Substitutions in a nanobody directed at a NIPSNAP domain-containing protein

Target, a NIPSNAP domain-containing protein: MVAQLRIYTINRGMMASWLQLFYEHIRPLHERLGMPVQNAWVNAERTEFIWVRSFNDREEIEAKEAAYFASPERTALGDQPTRHIAKIEVRVMEEVPATAGVS

Starting nanobody, numbered sequentially along the chain: DVQLVESGGGLVQPGGSLRLSCAASGFIFSGWAMGWFRQAPGKEREFIGAISKGGDKTFYAISEKGRFTISRDNSKNTLYLQMNSLRPEDTAVYYCAKNIEGNPLRENFFQYWGQGTLVTVSS

Predicted starting complex, target first:
Amino acid sequence: MVAQLRIYTINRGMMASWLQLFYEHIRPLHERLGMPVQNAWVNAERTEFIWVRSFNDREEIEAKEAAYFASPERTALGDQPTRHIAKIEVRVMEEVPATAGVS
Amino acid sequence: DVQLVESGGGLVQPGGSLRLSCAASGFIFSGWAMGWFRQAPGKEREFIGAISKGGDKTFYAISEKGRFTISRDNSKNTLYLQMNSLRPEDTAVYYCAKNIEGNPLRENFFQYWGQGTLVTVSS
Repeated sequence: MVAQLRIYTINRGMMASWLQLFYEHIRPLHERLGMPVQNAWVNAERTEFIWVRSFNDREEIEAKEAAYFASPERTALGDQPTRHIAKIEVRVMEEVPATAGVS
Repeated sequence: DVQLVESGGGLVQPGGSLRLSCAASGFIFSGWAMGWFRQAPGKEREFIGAISKGGDKTFYAISEKGRFTISRDNSKNTLYLQMNSLRPEDTAVYYCAKNIEGNPLRENFFQYWGQGTLVTVSS
């Protein structure tokens, strides 16, 4: 399993609106397209939304991202997601199996 | 995996011109806005500008002062930076970058830097 750690800096005063948009529209679309959201967090200052989405392997990342941005559901959102976001940082990660490092 | 390979850098005299290229692979190039950045020695990376996924819209940071032109050829998976009237302060490593949110031309939506190509402007 491969995952993306995604760190979104959310525009001041927009976290509540962002969470509503994410859970009503963005997360369900990710699940339908096979990019399940593993977890999501907000930092203590409530300025960052930190979340992880997963993929079966690295090779499917590009195709699924392209399908997401081409989808009718994402197209209907227009610039609503990016209006909330000041910055995005992304890191691709590989799963460490639960048995890794067990002595 | 996303691969970006910059080329076309080199030594050029002040007032000269260079055309940088960025060869893209590992993603659907025509689906993403692309950007150019540069980093001079000892300085932070500076946003030059960006071009929309279709090539129909561009954005330039004010520091480039109208001397630089961004273009793309989606049939060749290649991004270009035409640099004219070069000055010693343009000496830097130049990087192309892929948008991570599709098409916004805002500096903070670019990631996946290449290795860069060095441009040296010196007499």

Every effect was inferred by comparing predicted interfaces, so structures and outcomes alike were computed rather than measured.

The first variant carried F109Y in CDR3 of the binder, and its predicted engagement of the target waned sharply. F109 had rested against target T82, I85 and I88, a largely nonpolar patch spanning a helix, a loop and a strand, whereas the variant could not be placed with confidence. Tyrosine adds only a hydroxyl, which suggested that the patch had little room or no partner for a polar group.

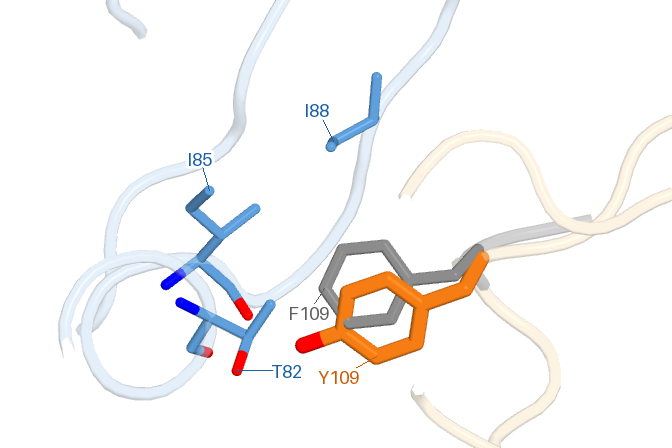
Binder F109Y laid onto the earlier pose near target T82, I85 and I88, with the old side chain in gray, the new one in orange and target residues in blue. Only one of the repeated predictions is pictured each time, with dashes for its possible hydrogen bonds; the text goes by what most predictions agree on, which may be fewer bonds.

By the model's reckoning, the F27V variant, altered in CDR1, was a far weaker binder than the running best, still the starting design. The binder's ring had lain against E62 in a target helix, and no reliable binding orientation emerged with valine. The smaller side chain may have supported CDR1 less well in this particular design, although that contact alone did not explain so large a loss.

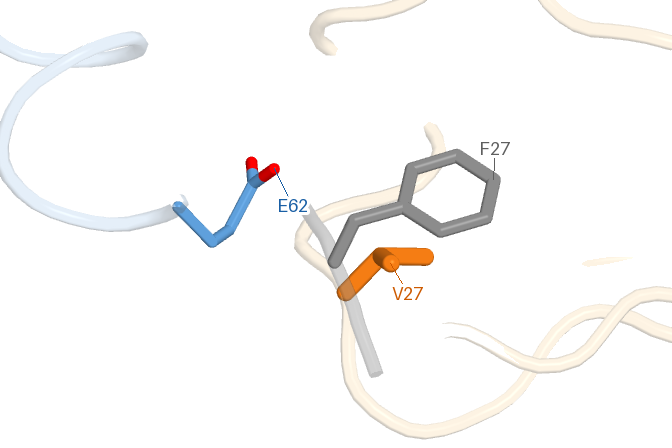
Binder F27V laid onto the earlier pose beside target E62.

With F109E, the binder was predicted to bind the target far less avidly. The packing of phenylalanine against target T82, I85 and I88 gave way to an uncertain placement of the nanobody. Burying a carboxylate beside isoleucines is costly, and together with the tyrosine result this pointed to a preference for a wholly nonpolar side chain.

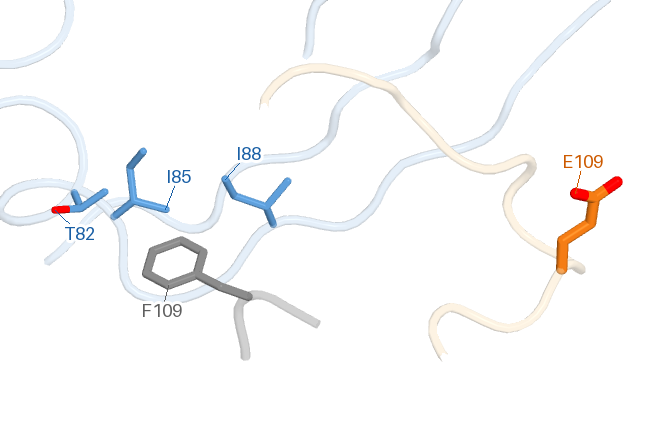
Binder F109E laid onto the earlier pose near target T82, I85 and I88.

Modelled engagement of the target by the N108E variant, in CDR3, persisted essentially unchanged, and the substitution was not carried forward. Asparagine had packed against target K87, while glutamate only grazed A86, K87 and I88 on the same strand. The negative charge formed no salt bridge with the lysine, and neither side chain appeared to contribute much.

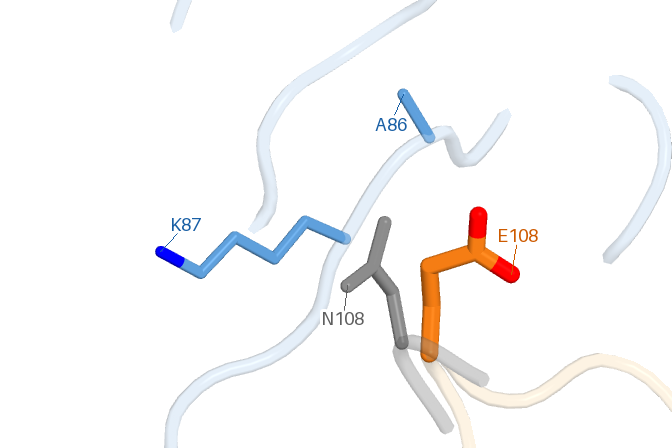
Binder N108E beside target A86 and K87.

The model rated the I100L variant, also in CDR3, a far weaker binder than the running best. Binder I100 had packed against target I88, but leucine yielded no dependable complex. Because the two side chains are equal in size and similarly hydrophobic, shape probably mattered: isoleucine branches next to the backbone, which may have suited the target strand or steadied the binder's loop.

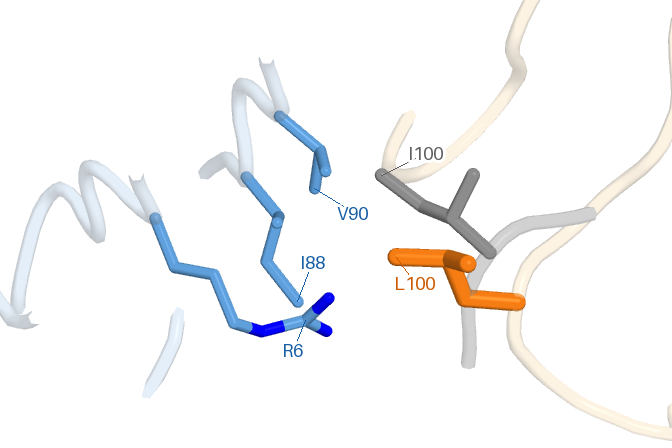
Binder I100L laid onto the earlier pose near target R6, I88 and V90.

With I28Q in CDR1, the binder was expected to bind the target less avidly. I28 had donated a backbone hydrogen bond to target E62, and the glutamine variant had no well-defined position on the target. Glutamine offers the same backbone group, so the effect was presumably indirect, perhaps a change in how the loop lay once its side chain became polar.

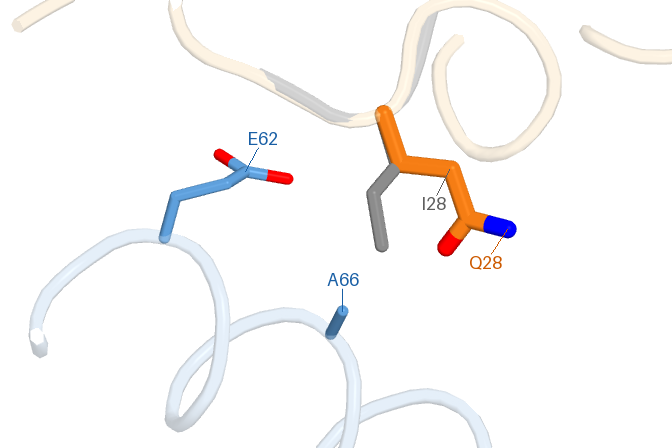
Binder I28Q laid onto the earlier pose near target E62 and A66.

Predicted engagement of the target by the G102S variant intensified, and it became the running best. In CDR3, glycine had scarcely reached F69 in a target helix, whereas serine packed against the ring. Binder I100 also gained contact with target V90. A small side chain plausibly filled a gap while making the loop less flexible.

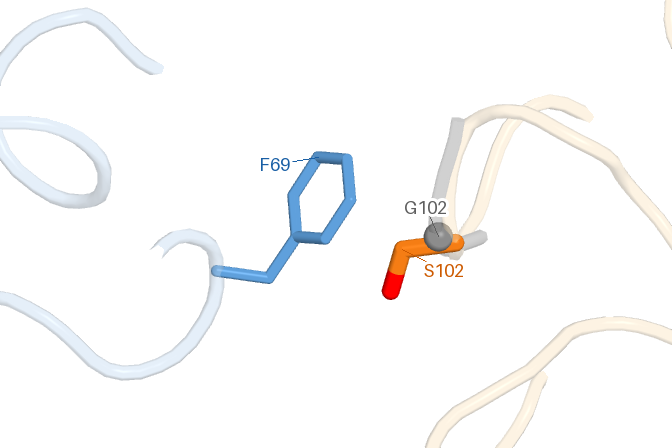
Binder G102S beside target F69.

By the model's reckoning, adding Q111S in CDR3 gave a far weaker binder than the running best. Glutamine had both packed against target V90 and hydrogen-bonded to its backbone, while the serine variant could not be docked reliably. Serine can also form hydrogen bonds, but it was probably too short to reach this strand.

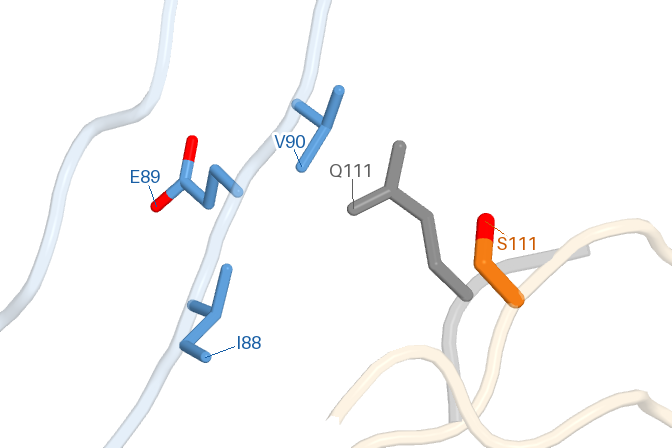
Binder Q111S laid onto the earlier pose near target I88, E89 and V90.

With Q111W, the binder was predicted to bind far less avidly. No trustworthy arrangement replaced the one in which glutamine held target V90. Since a small polar residue and a large aromatic one both fared badly, the site seemed to call for glutamine's combination of reach, slenderness and an amide suited to the target backbone.

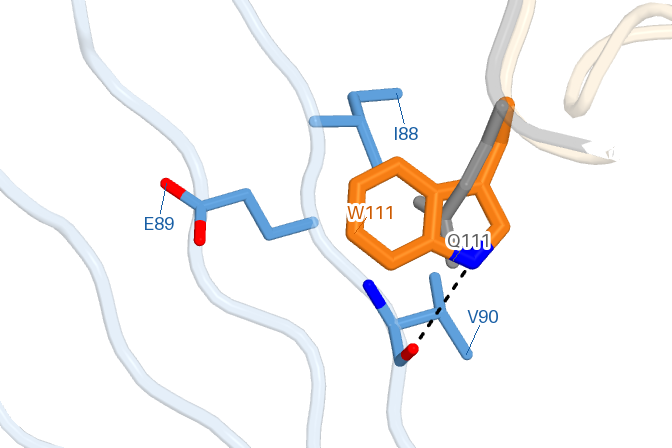
Binder Q111W near target I88, E89 and V90.

Computed engagement of the target by the N108G variant intensified, and the substitution joined G102S in the running best. The packing of asparagine against target K87 was replaced by a hydrogen bond between the backbones of binder G108 and target I88. Lacking a side chain, glycine probably let CDR3 approach the strand more closely or adopt a backbone geometry that other residues disfavor.

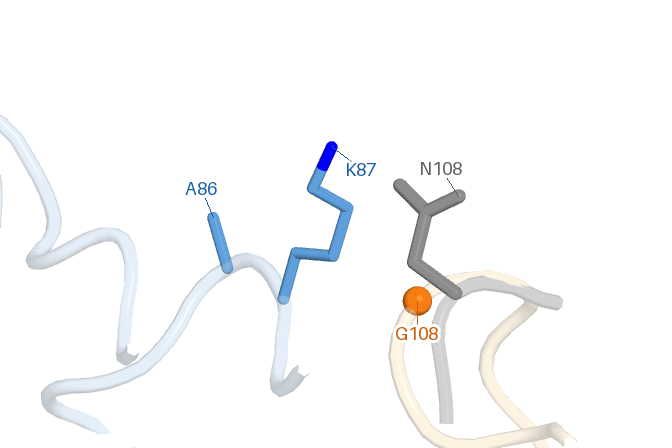
Binder N108G beside target A86 and K87.

F27V was then tried on this background, and the model rated the variant about as good a binder as the running best. Both phenylalanine and valine now only brushed target E62, and binder W32 gained a hydrogen bond to that residue. The contrast with the earlier large loss suggested that the ring mattered less once CDR3 was better seated. F27 was retained.

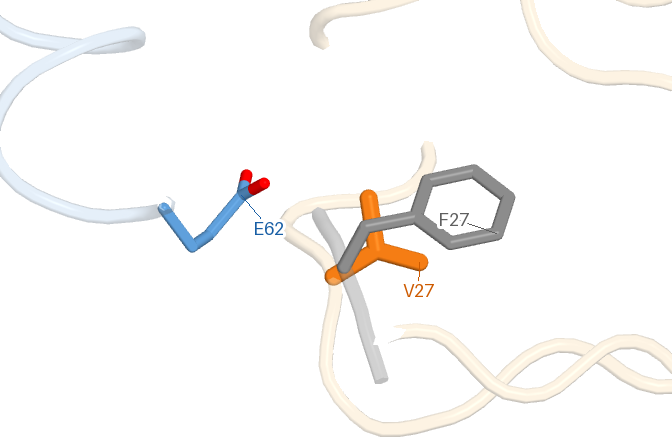
Binder F27V beside target E62.

With P104V in CDR3, the binder was expected to bind the target more avidly, and this variant became the running best. Proline and valine both packed against T82 in a target helix, so the contacts did not explain the gain. Valine may have fitted the threonine more snugly, or removal of the proline ring may have relaxed the loop.

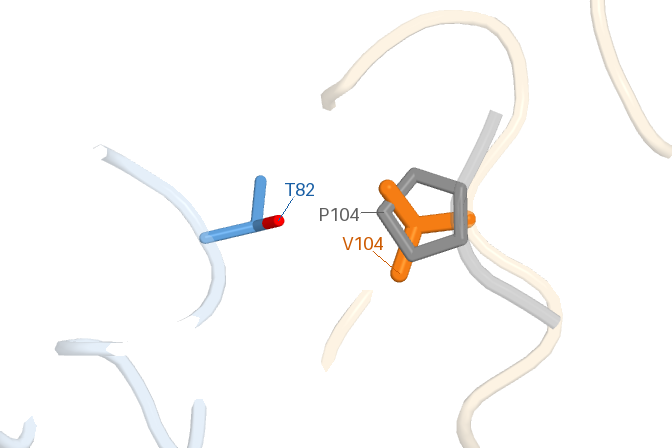
Binder P104V beside target T82.

Predicted engagement of the target by the W32Y variant, in CDR1, persisted much as before. Tyrosine kept the packing that tryptophan had made with target F69 and added a hydrogen bond to target E65, which also gained a salt bridge with binder K98. These polar contacts may have done no more than offset the smaller ring and the cost of displacing water. W32 stayed in the running best.

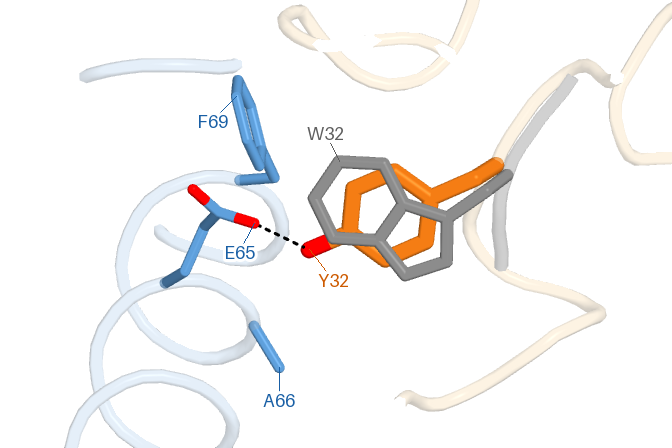
Binder W32Y near target E65, A66 and F69.

By the model's reckoning, the V104Y variant was a weaker binder than the running best, so valine was kept. Tyrosine lay against target T82, as valine and proline had, and the contacts again gave no reason for the difference. A compact branched side chain may have suited this helix surface better than either ring.

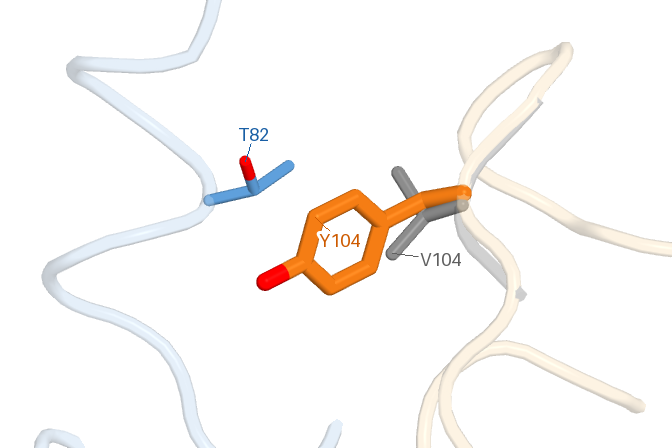
Binder V104Y beside target T82.

With G108D, the binder was predicted to bind the target far less avidly. Aspartate packed against target K87, as asparagine had, and the backbone hydrogen bond to target I88 disappeared. The side chain probably kept the loop from pairing with the strand, and, as with glutamate, no salt bridge to the lysine formed.

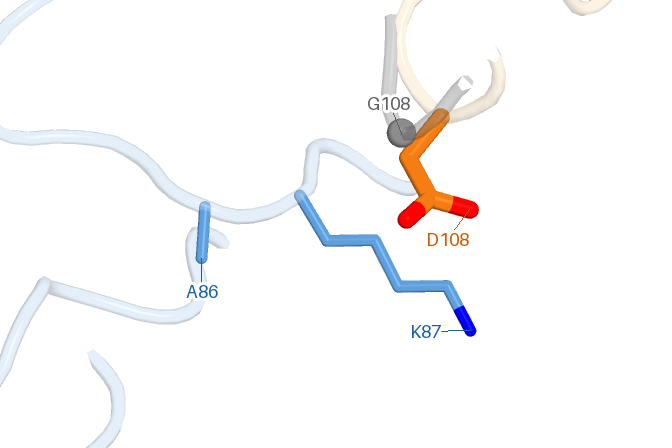
Binder G108D beside target A86 and K87.

Modelled engagement of the target by the I28L variant remained about the same, and isoleucine was retained. The backbone hydrogen bond to target E62 gave way to a glancing contact, which implied that the bond was dispensable in this design. Set beside I28Q, the result hinted that nonpolar character mattered more than exact shape, although the two were tested on different backgrounds.

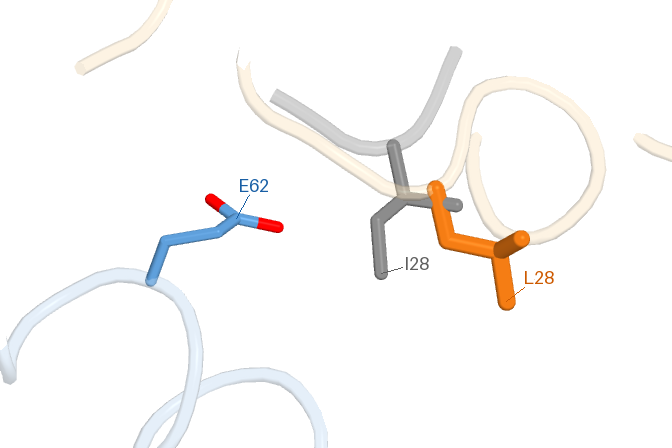
Binder I28L beside target E62.

The model judged the G108A variant a weaker binder than the running best. Alanine leaned on target K87 in place of glycine's backbone hydrogen bond to target I88, and binder Q111 lost its packing against target V90. Even a methyl group therefore appeared sufficient to disturb the fit of CDR3 along the strand.

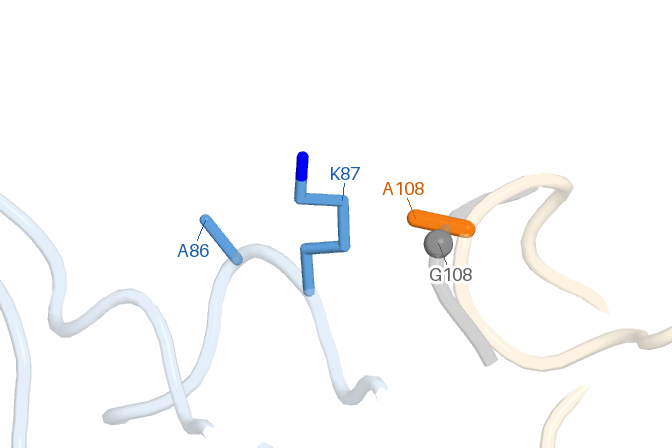
Binder G108A beside target A86 and K87.

The best design overall combined G102S, P104V and N108G. It was predicted to bind far better than the starting nanobody, and its interface was modelled with moderate confidence.

Final nanobody: DVQLVESGGGLVQPGGSLRLSCAASGFIFSGWAMGWFRQAPGKEREFIGAISKGGDKTFYAISEKGRFTISRDNSKNTLYLQMNSLRPEDTAVYYCAKNIESNVLREGFFQYWGQGTLVTVSS

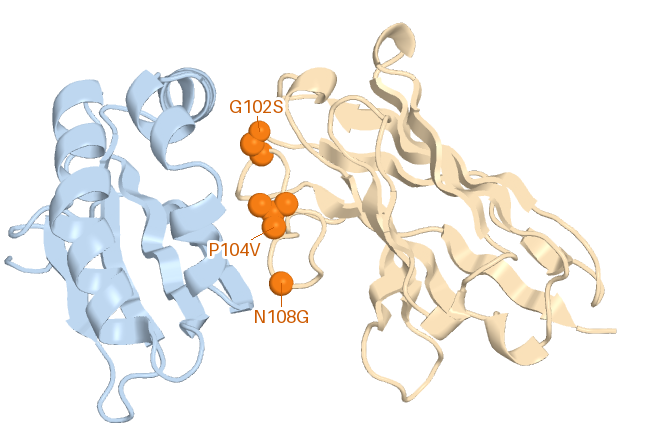
The whole final complex, with the target in pale blue, the binder in pale orange and the side chains that differ from the start as orange spheres.

The predictions favored a binder whose CDR3 lay closely along the target strand containing I88 and V90 while covering the neighboring helical residues F69 and T82. In the binder, this meant phenylalanine at 109 for the nonpolar patch, isoleucine at 100 against target I88, glutamine at 111 to reach the backbone of target V90, and glycine at 108 to let the two backbones pair. Serine was preferred at 102 against target F69, and valine at 104 against target T82. In the final model, binder E101 also formed salt bridges with target R6 and R74, binder R106 hydrogen-bonded to the backbone of target T82 and I85, and binder D1 paired with target R58, but these positions were never varied.

CDR1 of the binder was more permissive in the later designs, accepting either tryptophan or tyrosine at 32, isoleucine or leucine at 28, and phenylalanine or valine at 27. On the starting design, however, valine at 27 and glutamine at 28 were disfavored. In CDR3, the predictions argued against a hydroxyl or negative charge at 109, leucine at 100, a much shorter or bulkier residue at 111, a large aromatic ring at 104 and even a small side chain at 108.